User: My target is an Asp23/Gls24 family envelope stress response protein from Eubacteriales, and my binder is an antibody Fv.

Target: MDVSAQSKSGRLNISEAVIGRIAQLVVRDVEGVYSMAPSPSRMRDIVLRSQRNRSILTRMNAGVAELDIYVKIKQGYRIKTVAEEIQNYVKEAVQNMTSIAVSKVNVYVQDVCVGKE

Starting Fv: VH: QVQLVQSGGGVVQPRRSLRLSCAASGFTGDDIQDHWVRQAPGKGLEWVAVIIRLIDMEYYADSVKGRFTVSRDNSKNTLYLQMNSLRAEDTSVYYCARAVYVEGGGGDPLRYLSTWGQGTLVTVSS VL: QPVLTQPPSASGSPGQRVTISCSGSSSDYRFSKFNWYQQLPGTAPKLLIYSSDERPSGVPDRFSGSKSGTSASLAISGLQSEDEAVYYCAAADISSYFQRVFGGGTKLTVL

Structure prediction before any mutation:
Amino acid sequence: MDVSAQSKSGRLNISEAVIGRIAQLVVRDVEGVYSMAPSPSRMRDIVLRSQRNRSILTRMNAGVAELDIYVKIKQGYRIKTVAEEIQNYVKEAVQNMTSIAVSKVNVYVQDVCVGKE
Amino acid sequence: QVQLVQSGGGVVQPRRSLRLSCAASGFTGDDIQDHWVRQAPGKGLEWVAVIIRLIDMEYYADSVKGRFTVSRDNSKNTLYLQMNSLRAEDTSVYYCARAVYVEGGGGDPLRYLSTWGQGTLVTVSS
Amino acid sequence: QPVLTQPPSASGSPGQRVTISCSGSSSDYRFSKFNWYQQLPGTAPKLLIYSSDERPSGVPDRFSGSKSGTSASLAISGLQSEDEAVYYCAAADISSYFQRVFGGGTKLTVL
Repeated sequence: MDVSAQSKSGRLNISEAVIGRIAQLVVRDVEGVYSMAPSPSRMRDIVLRSQRNRSILTRMNAGVAELDIYVKIKQGYRIKTVAEEIQNYVKEAVQNMTSIAVSKVNVYVQDVCVGKE
Repeated sequence: QVQLVQSGGGVVQPRRSLRLSCAASGFTGDDIQDHWVRQAPGKGLEWVAVIIRLIDMEYYADSVKGRFTVSRDNSKNTLYLQMNSLRAEDTSVYYCARAVYVEGGGGDPLRYLSTWGQGTLVTVSS
Repeated sequence: QPVLTQPPSASGSPGQRVTISCSGSSSDYRFSKFNWYQQLPGTAPKLLIYSSDERPSGVPDRFSGSKSGTSASLAISGLQSEDEAVYYCAAADISSYFQRVFGGGTKLTVL
């Protein structure tokens, strides 16, 4: 069953990619975030079709979203505090914009950076 | 460079309708948010509405919800604000403004209102 | 509803430095980025500062922005007569996510 909302063009089917882009917009507004970071390369099996190393990985399970978010944090910020704000903002934004429930937001801090992005 | 050219304003009576247009030219990015911001005479800026290209969704300020509708025509690169059931307090200069986000490069995210139209006066009076 | 508070007016003499404050009403502004817009008389607003402290191309370096906690500040050094304008701070409203919140504006007079 697709998750959908009615729009001017009929049913709106919200893809995992759209959820990821919404999350990215919100994350970059959080003070203390230096930049998005690539996810680690994963070769689950021997399939090497393409590797994009996306910064936000989205999984849908029974219409509920789970997100993994990879970021770099600015030096001088409390990592735990920034990560918790990312979790709150992403969950609220995805739910408010799409009406898709978010069960989990995992934040992975890949680096702590000095200076401006 | 992005340029926003507005049209469609004027003087109307209360409870009537107007449609404002905002024609864009130039750069487009990976995501586009088109906003309407208004300014009553002698007053500050008030956010009115946004349409978000990425998800084709619109959001409105409480003061206009149910009366105003934002839409776009991508073939004409034009943003519209349909204003119904107009009231005296809707009298304002209406600006369209564009935020553009370019993903994936470590470049400067231009999500802020970097480009503004010239403004269109709407006067609602009996 | 989150609010951005600015003084209604500010003034300075040519060549001097003036600062304009912008105070956020919610602790959520600790994590927001702030913008500043300049509105010259009879014109549309123009982006002056983005991401709290960055200048777009074409904005003189005598304009600078900063952020501390839930507050933002615009500084104008070397004040010139053409700087007489209304200055608005702005941020994305955290609770509604894409709504833009504007401060009430500060009318800068060059004496």

Where is the site?

Advisor: It mainly spans two helical stretches, Val18 to Asp29 and Thr81 to Met97, with neighbouring loops and strands. All structures and binding outcomes here are computed, not measured. Numbering runs sequentially along each chain. Binder residues are marked heavy or light; unmarked ones are the target's. Each mutant is built on the best design so far, the parent.

User: The starting Fv has no reliable pose to read contacts from. Does light Ile94Phe, in CDR-L3, bring about stronger binding?

Advisor: Yes, stronger binding is predicted, and this becomes the parent. The new ring rests against Tyr89, and that aromatic pairing may anchor the loop.

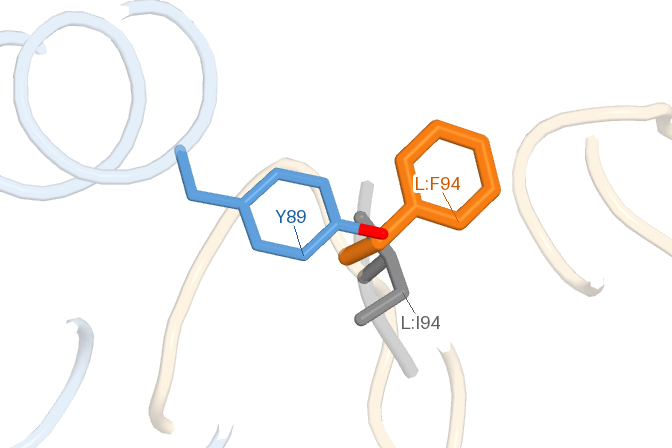
Light Ile94Phe beside Tyr89, with the old side chain gray, the new one orange and target residues blue. The close-ups each come from a single predicted structure, whose polar contacts are dashed; the text follows the consensus of the predictions, so the two can differ.

User: Heavy Tyr59 hydrogen-bonds to Met97's backbone, heavy Arg111 pairs with Asp29, light Arg30 lacks steady contacts, and light Tyr97 covers Leu25, Val26 and Met97. Does heavy Tyr59Val + heavy Arg111Met + light Arg30Gln + light Tyr97Arg make the binder stickier?

Advisor: No, it is modelled as about equally sticky, so the parent stays. The pose shifts, losing the Asp29 salt bridge but gaining others to Arg28 and Lys116, while light Arg97 hydrogen-bonds to Tyr89. Gains and losses may cancel.

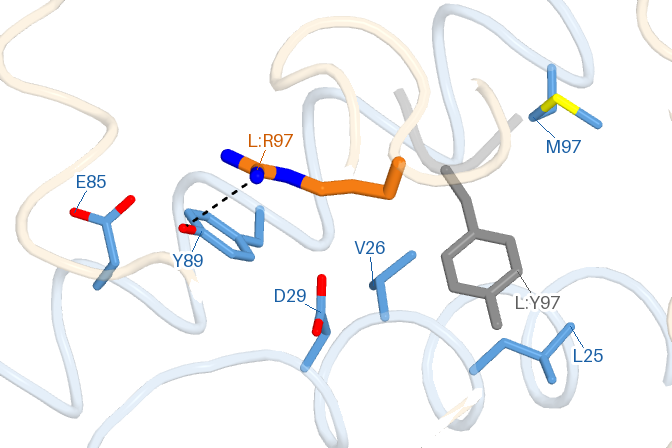
Light Tyr97Arg with Leu25, Val26, Tyr89 and Met97.

User: Heavy Met57, in CDR-H2, grazes Leu12, Ile14 and Met97. What is the expected effect of heavy Met57Glu?

Advisor: It is expected to diminish binding greatly. No reliable pose remains, perhaps because a charge is costly among those nonpolar side chains.

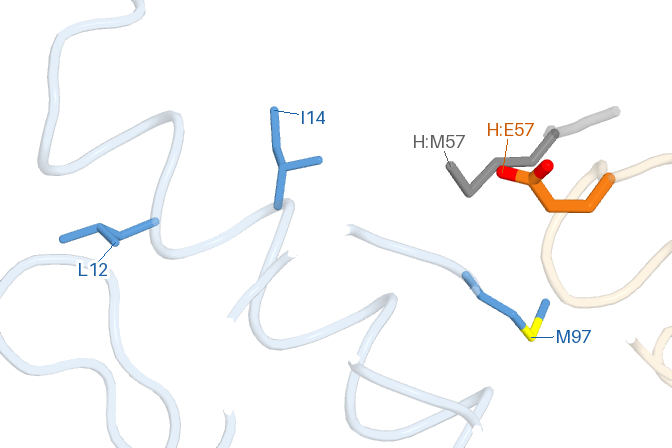
Heavy Met57Glu with Leu12, Ile14 and Met97.

User: Light Ser95's backbone hydrogen-bonds to Asn96, which light Ser96 brushes. Does light Ser95Arg + light Ser96Arg strengthen binding?

Advisor: Yes, predicted binding strengthens, and both carry forward. Light Arg95 keeps the backbone bond, lies against Tyr89 and forms a salt bridge with Glu92. Light Arg96 finds no steady partner, though neither substitution is tested alone.

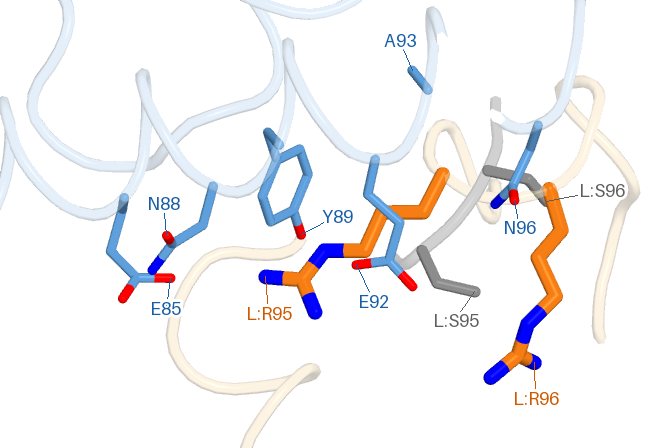
Light Ser95Arg + light Ser96Arg with Tyr89, Glu92 and Asn96.

User: Light Arg30, in CDR-L1, now pairs with Glu85. Is light Arg30Tyr stickier?

Advisor: No, about equally sticky in the prediction, and it is not kept. The tyrosine only skims Glu92. The shifted pose loses Glu31 and Thr81 contacts, possibly offset by heavy Asp31 pairing with Arg28.

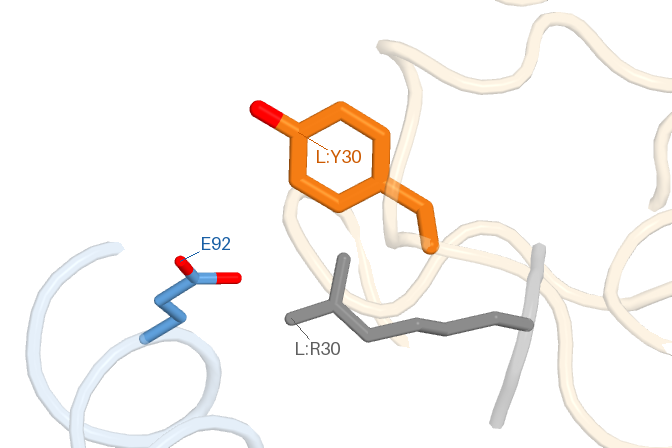
Light Arg30Tyr near Glu92, with the old binder laid onto the new pose.

User: Heavy Tyr59 and light Tyr97 both lean on Met97, the latter also on Asn96. What should I expect from heavy Tyr59Thr + light Tyr97Lys?

Advisor: Enhanced binding is expected, making this the parent. Both replacements still touch Met97, and the pose moves, letting heavy Asp31 form a salt bridge with Arg28. Shedding two bulky rings may allow better seating.

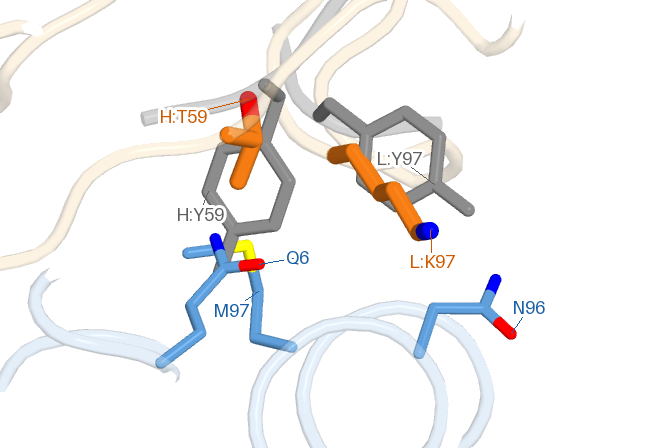
Heavy Tyr59Thr + light Tyr97Lys with Gln6, Asn96 and Met97.

User: Heavy Tyr101, in CDR-H3, rests on Arg28, and light Arg96 grazes Asn96. Does heavy Tyr101Phe + light Arg96Ile bind more strongly than the parent?

Advisor: No, predicted binding weakens. Both contacts persist and heavy Glu103 gains a salt bridge to Arg28, so the contacts don't explain the decline.

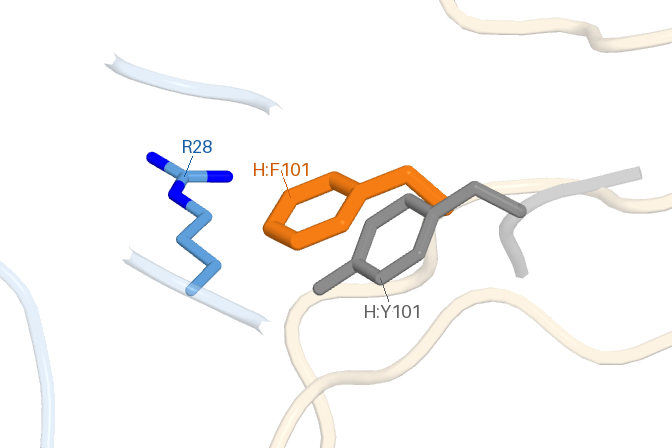
Heavy Tyr101Phe beside Arg28.

User: Heavy Asp56 has no steady partner, and light Phe31 brushes Glu85 and Tyr89. Does heavy Asp56Tyr + light Phe31Tyr make it stickier?

Advisor: No, it is modelled as less sticky. Heavy Tyr56 skims Arg21, while light Tyr31 meets Thr81 and Glu85 and bonds backbone to backbone with Glu31. These added contacts leave the loss unexplained.

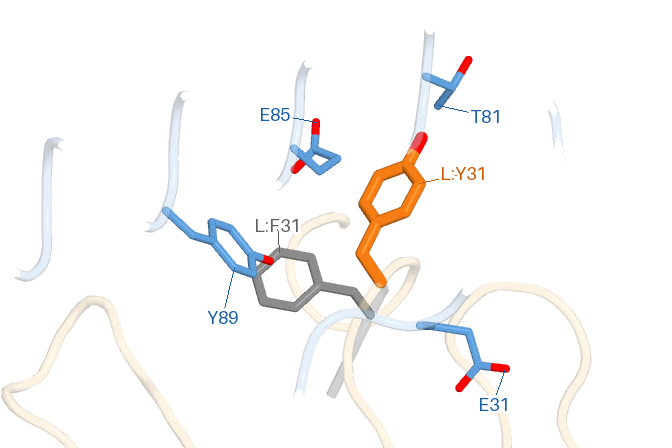
Light Phe31Tyr with Glu31, Thr81, Glu85 and Tyr89.

User: Heavy Asp31, in CDR-H1, pairs with Arg28, and light Arg96 still grazes Asn96. What is the expected effect of heavy Asp31Tyr + light Arg96Thr?

Advisor: It is expected to diminish binding. The tyrosine hydrogen-bonds to Gln24, and the threonine skims Ala93 and Asn96. The pose shifts, and losing salt bridges to both Arg28 and Glu92 is a plausible cause.

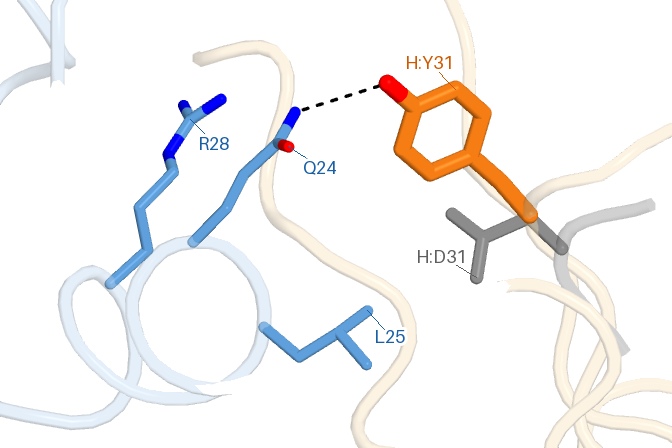
Heavy Asp31Tyr with Gln24, Leu25 and Arg28.

User: Heavy Asp31 and light Arg95 supply those two bridges. Does heavy Asp31Trp + light Arg95Leu bring stronger binding?

Advisor: No, computed binding weakens. The tryptophan lies across Gln24, Leu25 and Arg28, and the leucine retains contact with Tyr89 and Glu92. Nonpolar packing apparently fails to replace the charge pairs.

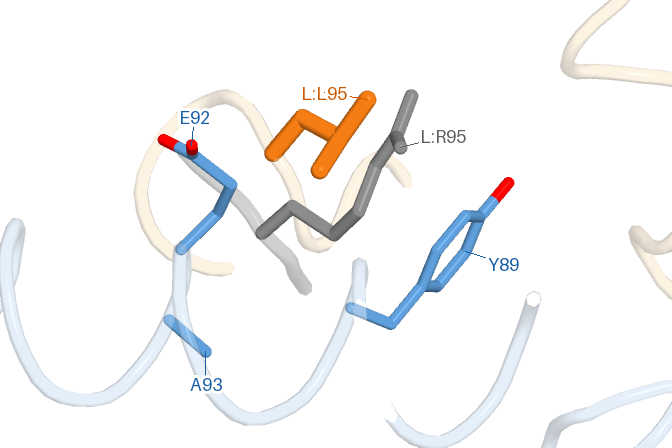
Light Arg95Leu with Tyr89, Glu92 and Ala93.

User: Light Phe98 nestles among Ile22, Leu25, Val26 and Met97. Is heavy Asp31Gln + light Phe98Trp, which also changes Arg28's partner, stickier?

Advisor: No, it is predicted to be far less sticky, with no dependable pose. Tryptophan may overfill the hydrophobic patch, and glutamine cannot form a salt bridge; their effects cannot be separated.

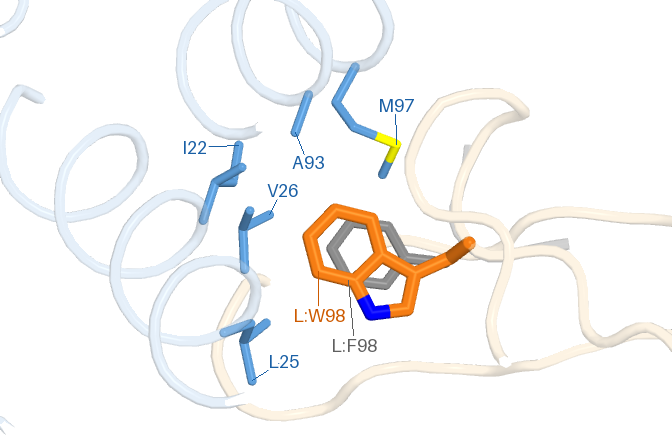
Light Phe98Trp with Ile22, Leu25, Val26 and Met97.

User: Heavy Leu110, in CDR-H3, just reaches Arg28. What should heavy Leu110Phe do?

Advisor: It is expected to have essentially no effect, so the parent stands. The ring sits more fully against Arg28, but extra packing there seems to add little.

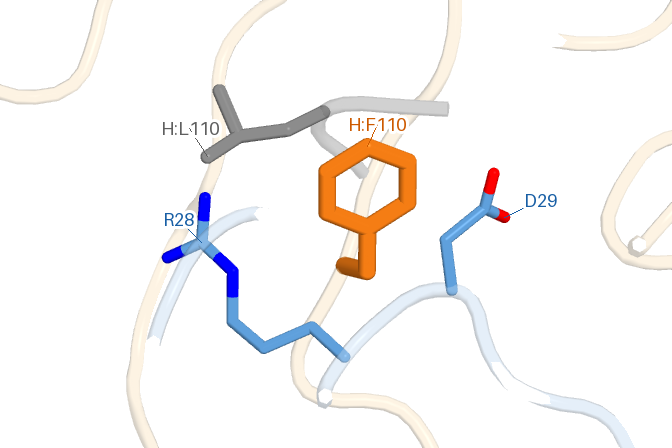
Heavy Leu110Phe near Arg28 and Asp29, with the old binder laid onto the new pose.

User: Heavy Asp108 makes no lasting contact, and light Lys97 touches Met97. Does heavy Asp108Pro + light Lys97Asn strengthen binding?

Advisor: Yes, stronger binding is predicted, and both are kept. The proline brushes Tyr34 and the asparagine stays on Met97. Heavy Met57 reaches Ile22 and light Asp28 hydrogen-bonds to Tyr89, although it nears the like-charged Glu85 and light Arg95 loses some contacts. Proline may steady CDR-H3, but either substitution could be responsible.

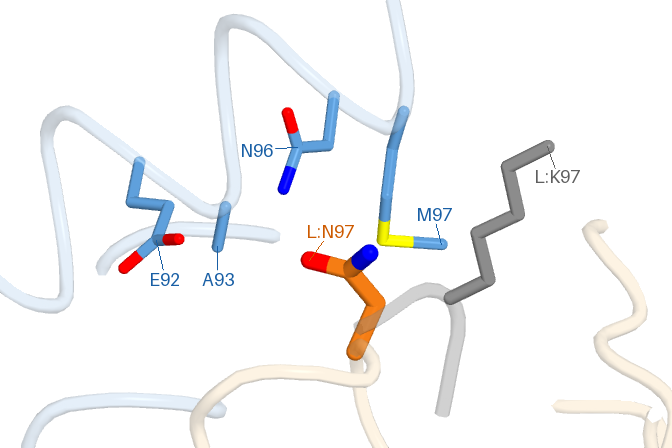
Light Lys97Asn with Ala93, Asn96 and Met97.

User: Light Phe94 now contacts Asp29, Val30 and Tyr89, while light Phe98 occupies its hydrophobic patch. Does light Phe94Val + light Phe98Met make it stickier?

Advisor: No, far less sticky in the prediction. Valine keeps only Tyr89, and methionine loses Ile22 and Val26. The rings probably fill space that these replacements cannot.

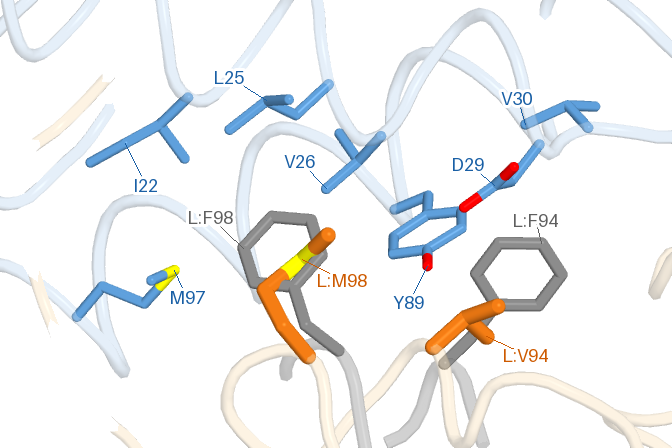
Light Phe94Val + light Phe98Met with Ile22, Val26, Asp29, Val30 and Tyr89.

User: Light Phe31 now lies against Thr81, Glu85 and Tyr89, its backbone bonded to Glu31. Does light Phe31Tyr alone give stronger binding?

Advisor: No, predicted binding weakens sharply. The tyrosine loses Tyr89 but keeps the rest, and heavy Met57 leaves Ile22. The hydroxyl may displace the ring in this parent, despite new contacts from light Lys33.

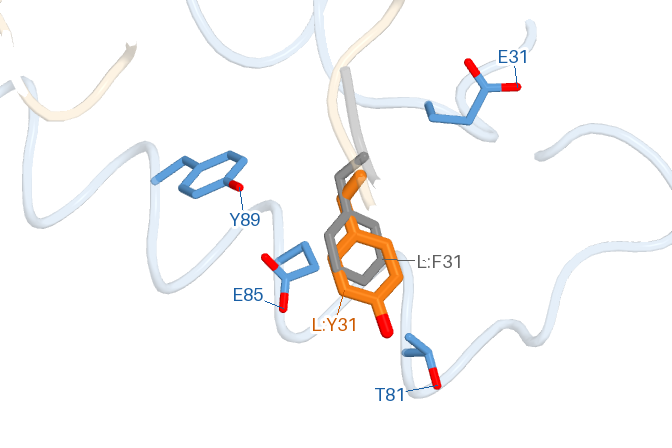
Light Phe31Tyr with Glu31, Thr81, Glu85 and Tyr89.

User: Heavy Ile55, in CDR-H2, covers Val18, Arg21, Ile22 and Leu25; light Arg95 engages Tyr89 and Glu92. What is expected of heavy Ile55Val + light Arg95Lys?

Advisor: Greatly diminished binding is expected. Valine misses Leu25, lysine merely grazes Glu92 and Asn96, and light Asp28 loses Tyr89. Both substitutions look conservative, so reach and shape probably matter at one or both positions.

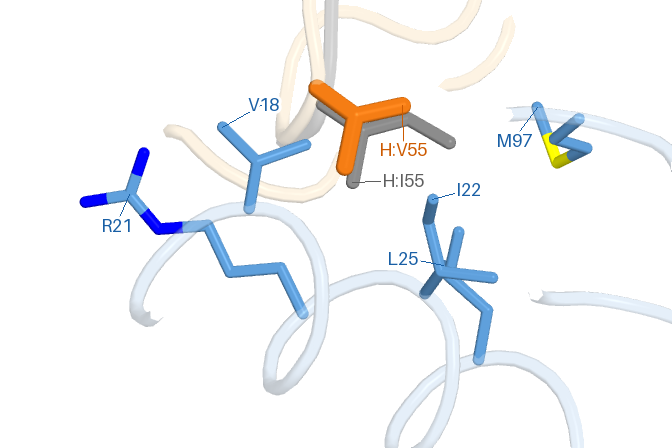
Heavy Ile55Val with Val18, Arg21, Ile22 and Leu25.

User: Heavy Ala99, light Tyr29 and light Phe34 lack steady target contacts, while light Phe31 sits as before. Is heavy Ala99Ser + light Tyr29Phe + light Phe31Tyr + light Phe34Val stickier?

Advisor: Yes, it is modelled as stickier and becomes the parent. Light Tyr31 meets Glu31, Thr81 and Glu85, the other replacements make no steady contact, and light Lys33 engages Asp29, Val30 and Val33. Much of this also occurs with light Phe31Tyr alone, so contacts hardly explain the reversal. The accompanying substitutions may reshape CDR-L1 to accommodate the tyrosine.

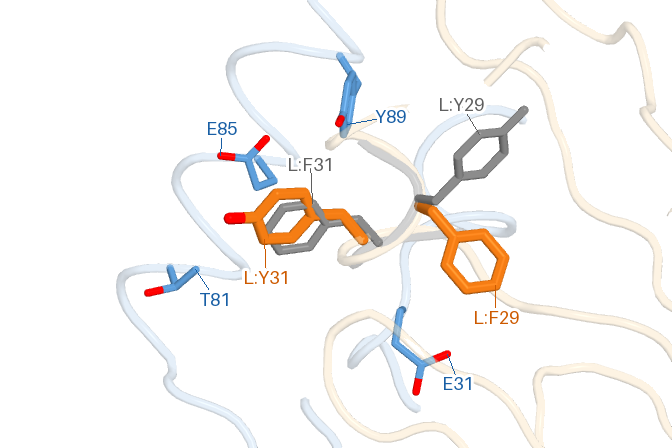
Light Tyr29Phe + light Phe31Tyr with Glu31, Thr81, Glu85 and Tyr89.

User: Which design is best overall?

Advisor: That latest mutant, with a confident pose and far better predicted binding than the start. It carries heavy Tyr59Thr + Ala99Ser + Asp108Pro and light Tyr29Phe + Phe31Tyr + Phe34Val + Ile94Phe + Ser95Arg + Ser96Arg + Tyr97Asn.

Its sequence: VH: QVQLVQSGGGVVQPRRSLRLSCAASGFTGDDIQDHWVRQAPGKGLEWVAVIIRLIDMETYADSVKGRFTVSRDNSKNTLYLQMNSLRAEDTSVYYCARSVYVEGGGGPPLRYLSTWGQGTLVTVSS VL: QPVLTQPPSASGSPGQRVTISCSGSSSDFRYSKVNWYQQLPGTAPKLLIYSSDERPSGVPDRFSGSKSGTSASLAISGLQSEDEAVYYCAAADFRRNFQRVFGGGTKLTVL

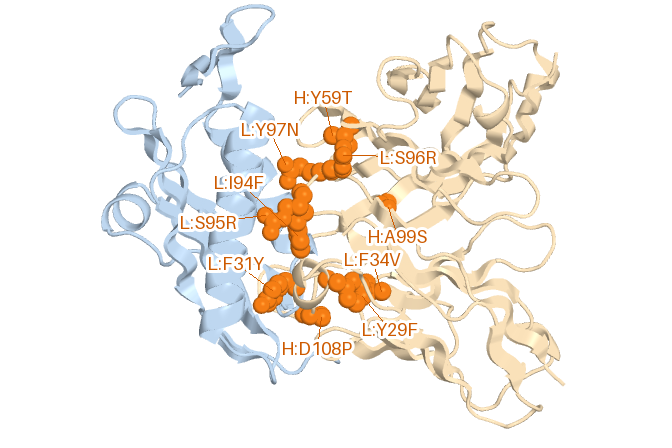
The final complex, target pale blue and binder pale orange, with side chains that differ from the start as orange spheres.

User: What does this target want from a binder?

Advisor: The predictions favor a closely fitted hydrophobic centre: phenylalanine at light 94 against Val30 and Tyr89, phenylalanine at light 98 against Ile22, Leu25, Val26 and Met97, and aliphatic heavy Ile52, Leu54 and Ile55 around Leu25. Nearby they favor complementary charges, with heavy Asp31 facing Arg28 and light Arg95 facing Glu92. The final model also pairs light Arg100 with Asp29 and light Asp53 with Lys74, while CDR-L1 hydrogen-bonds to the target's backbone.

They disfavor glutamate at heavy 57, and tyrosine at light 31 without its accompanying substitutions. Judging only from combined mutants, they also disfavor replacing those two phenylalanines, shortening heavy Ile55, or trading the Arg28 and Glu92 salt bridges for packing.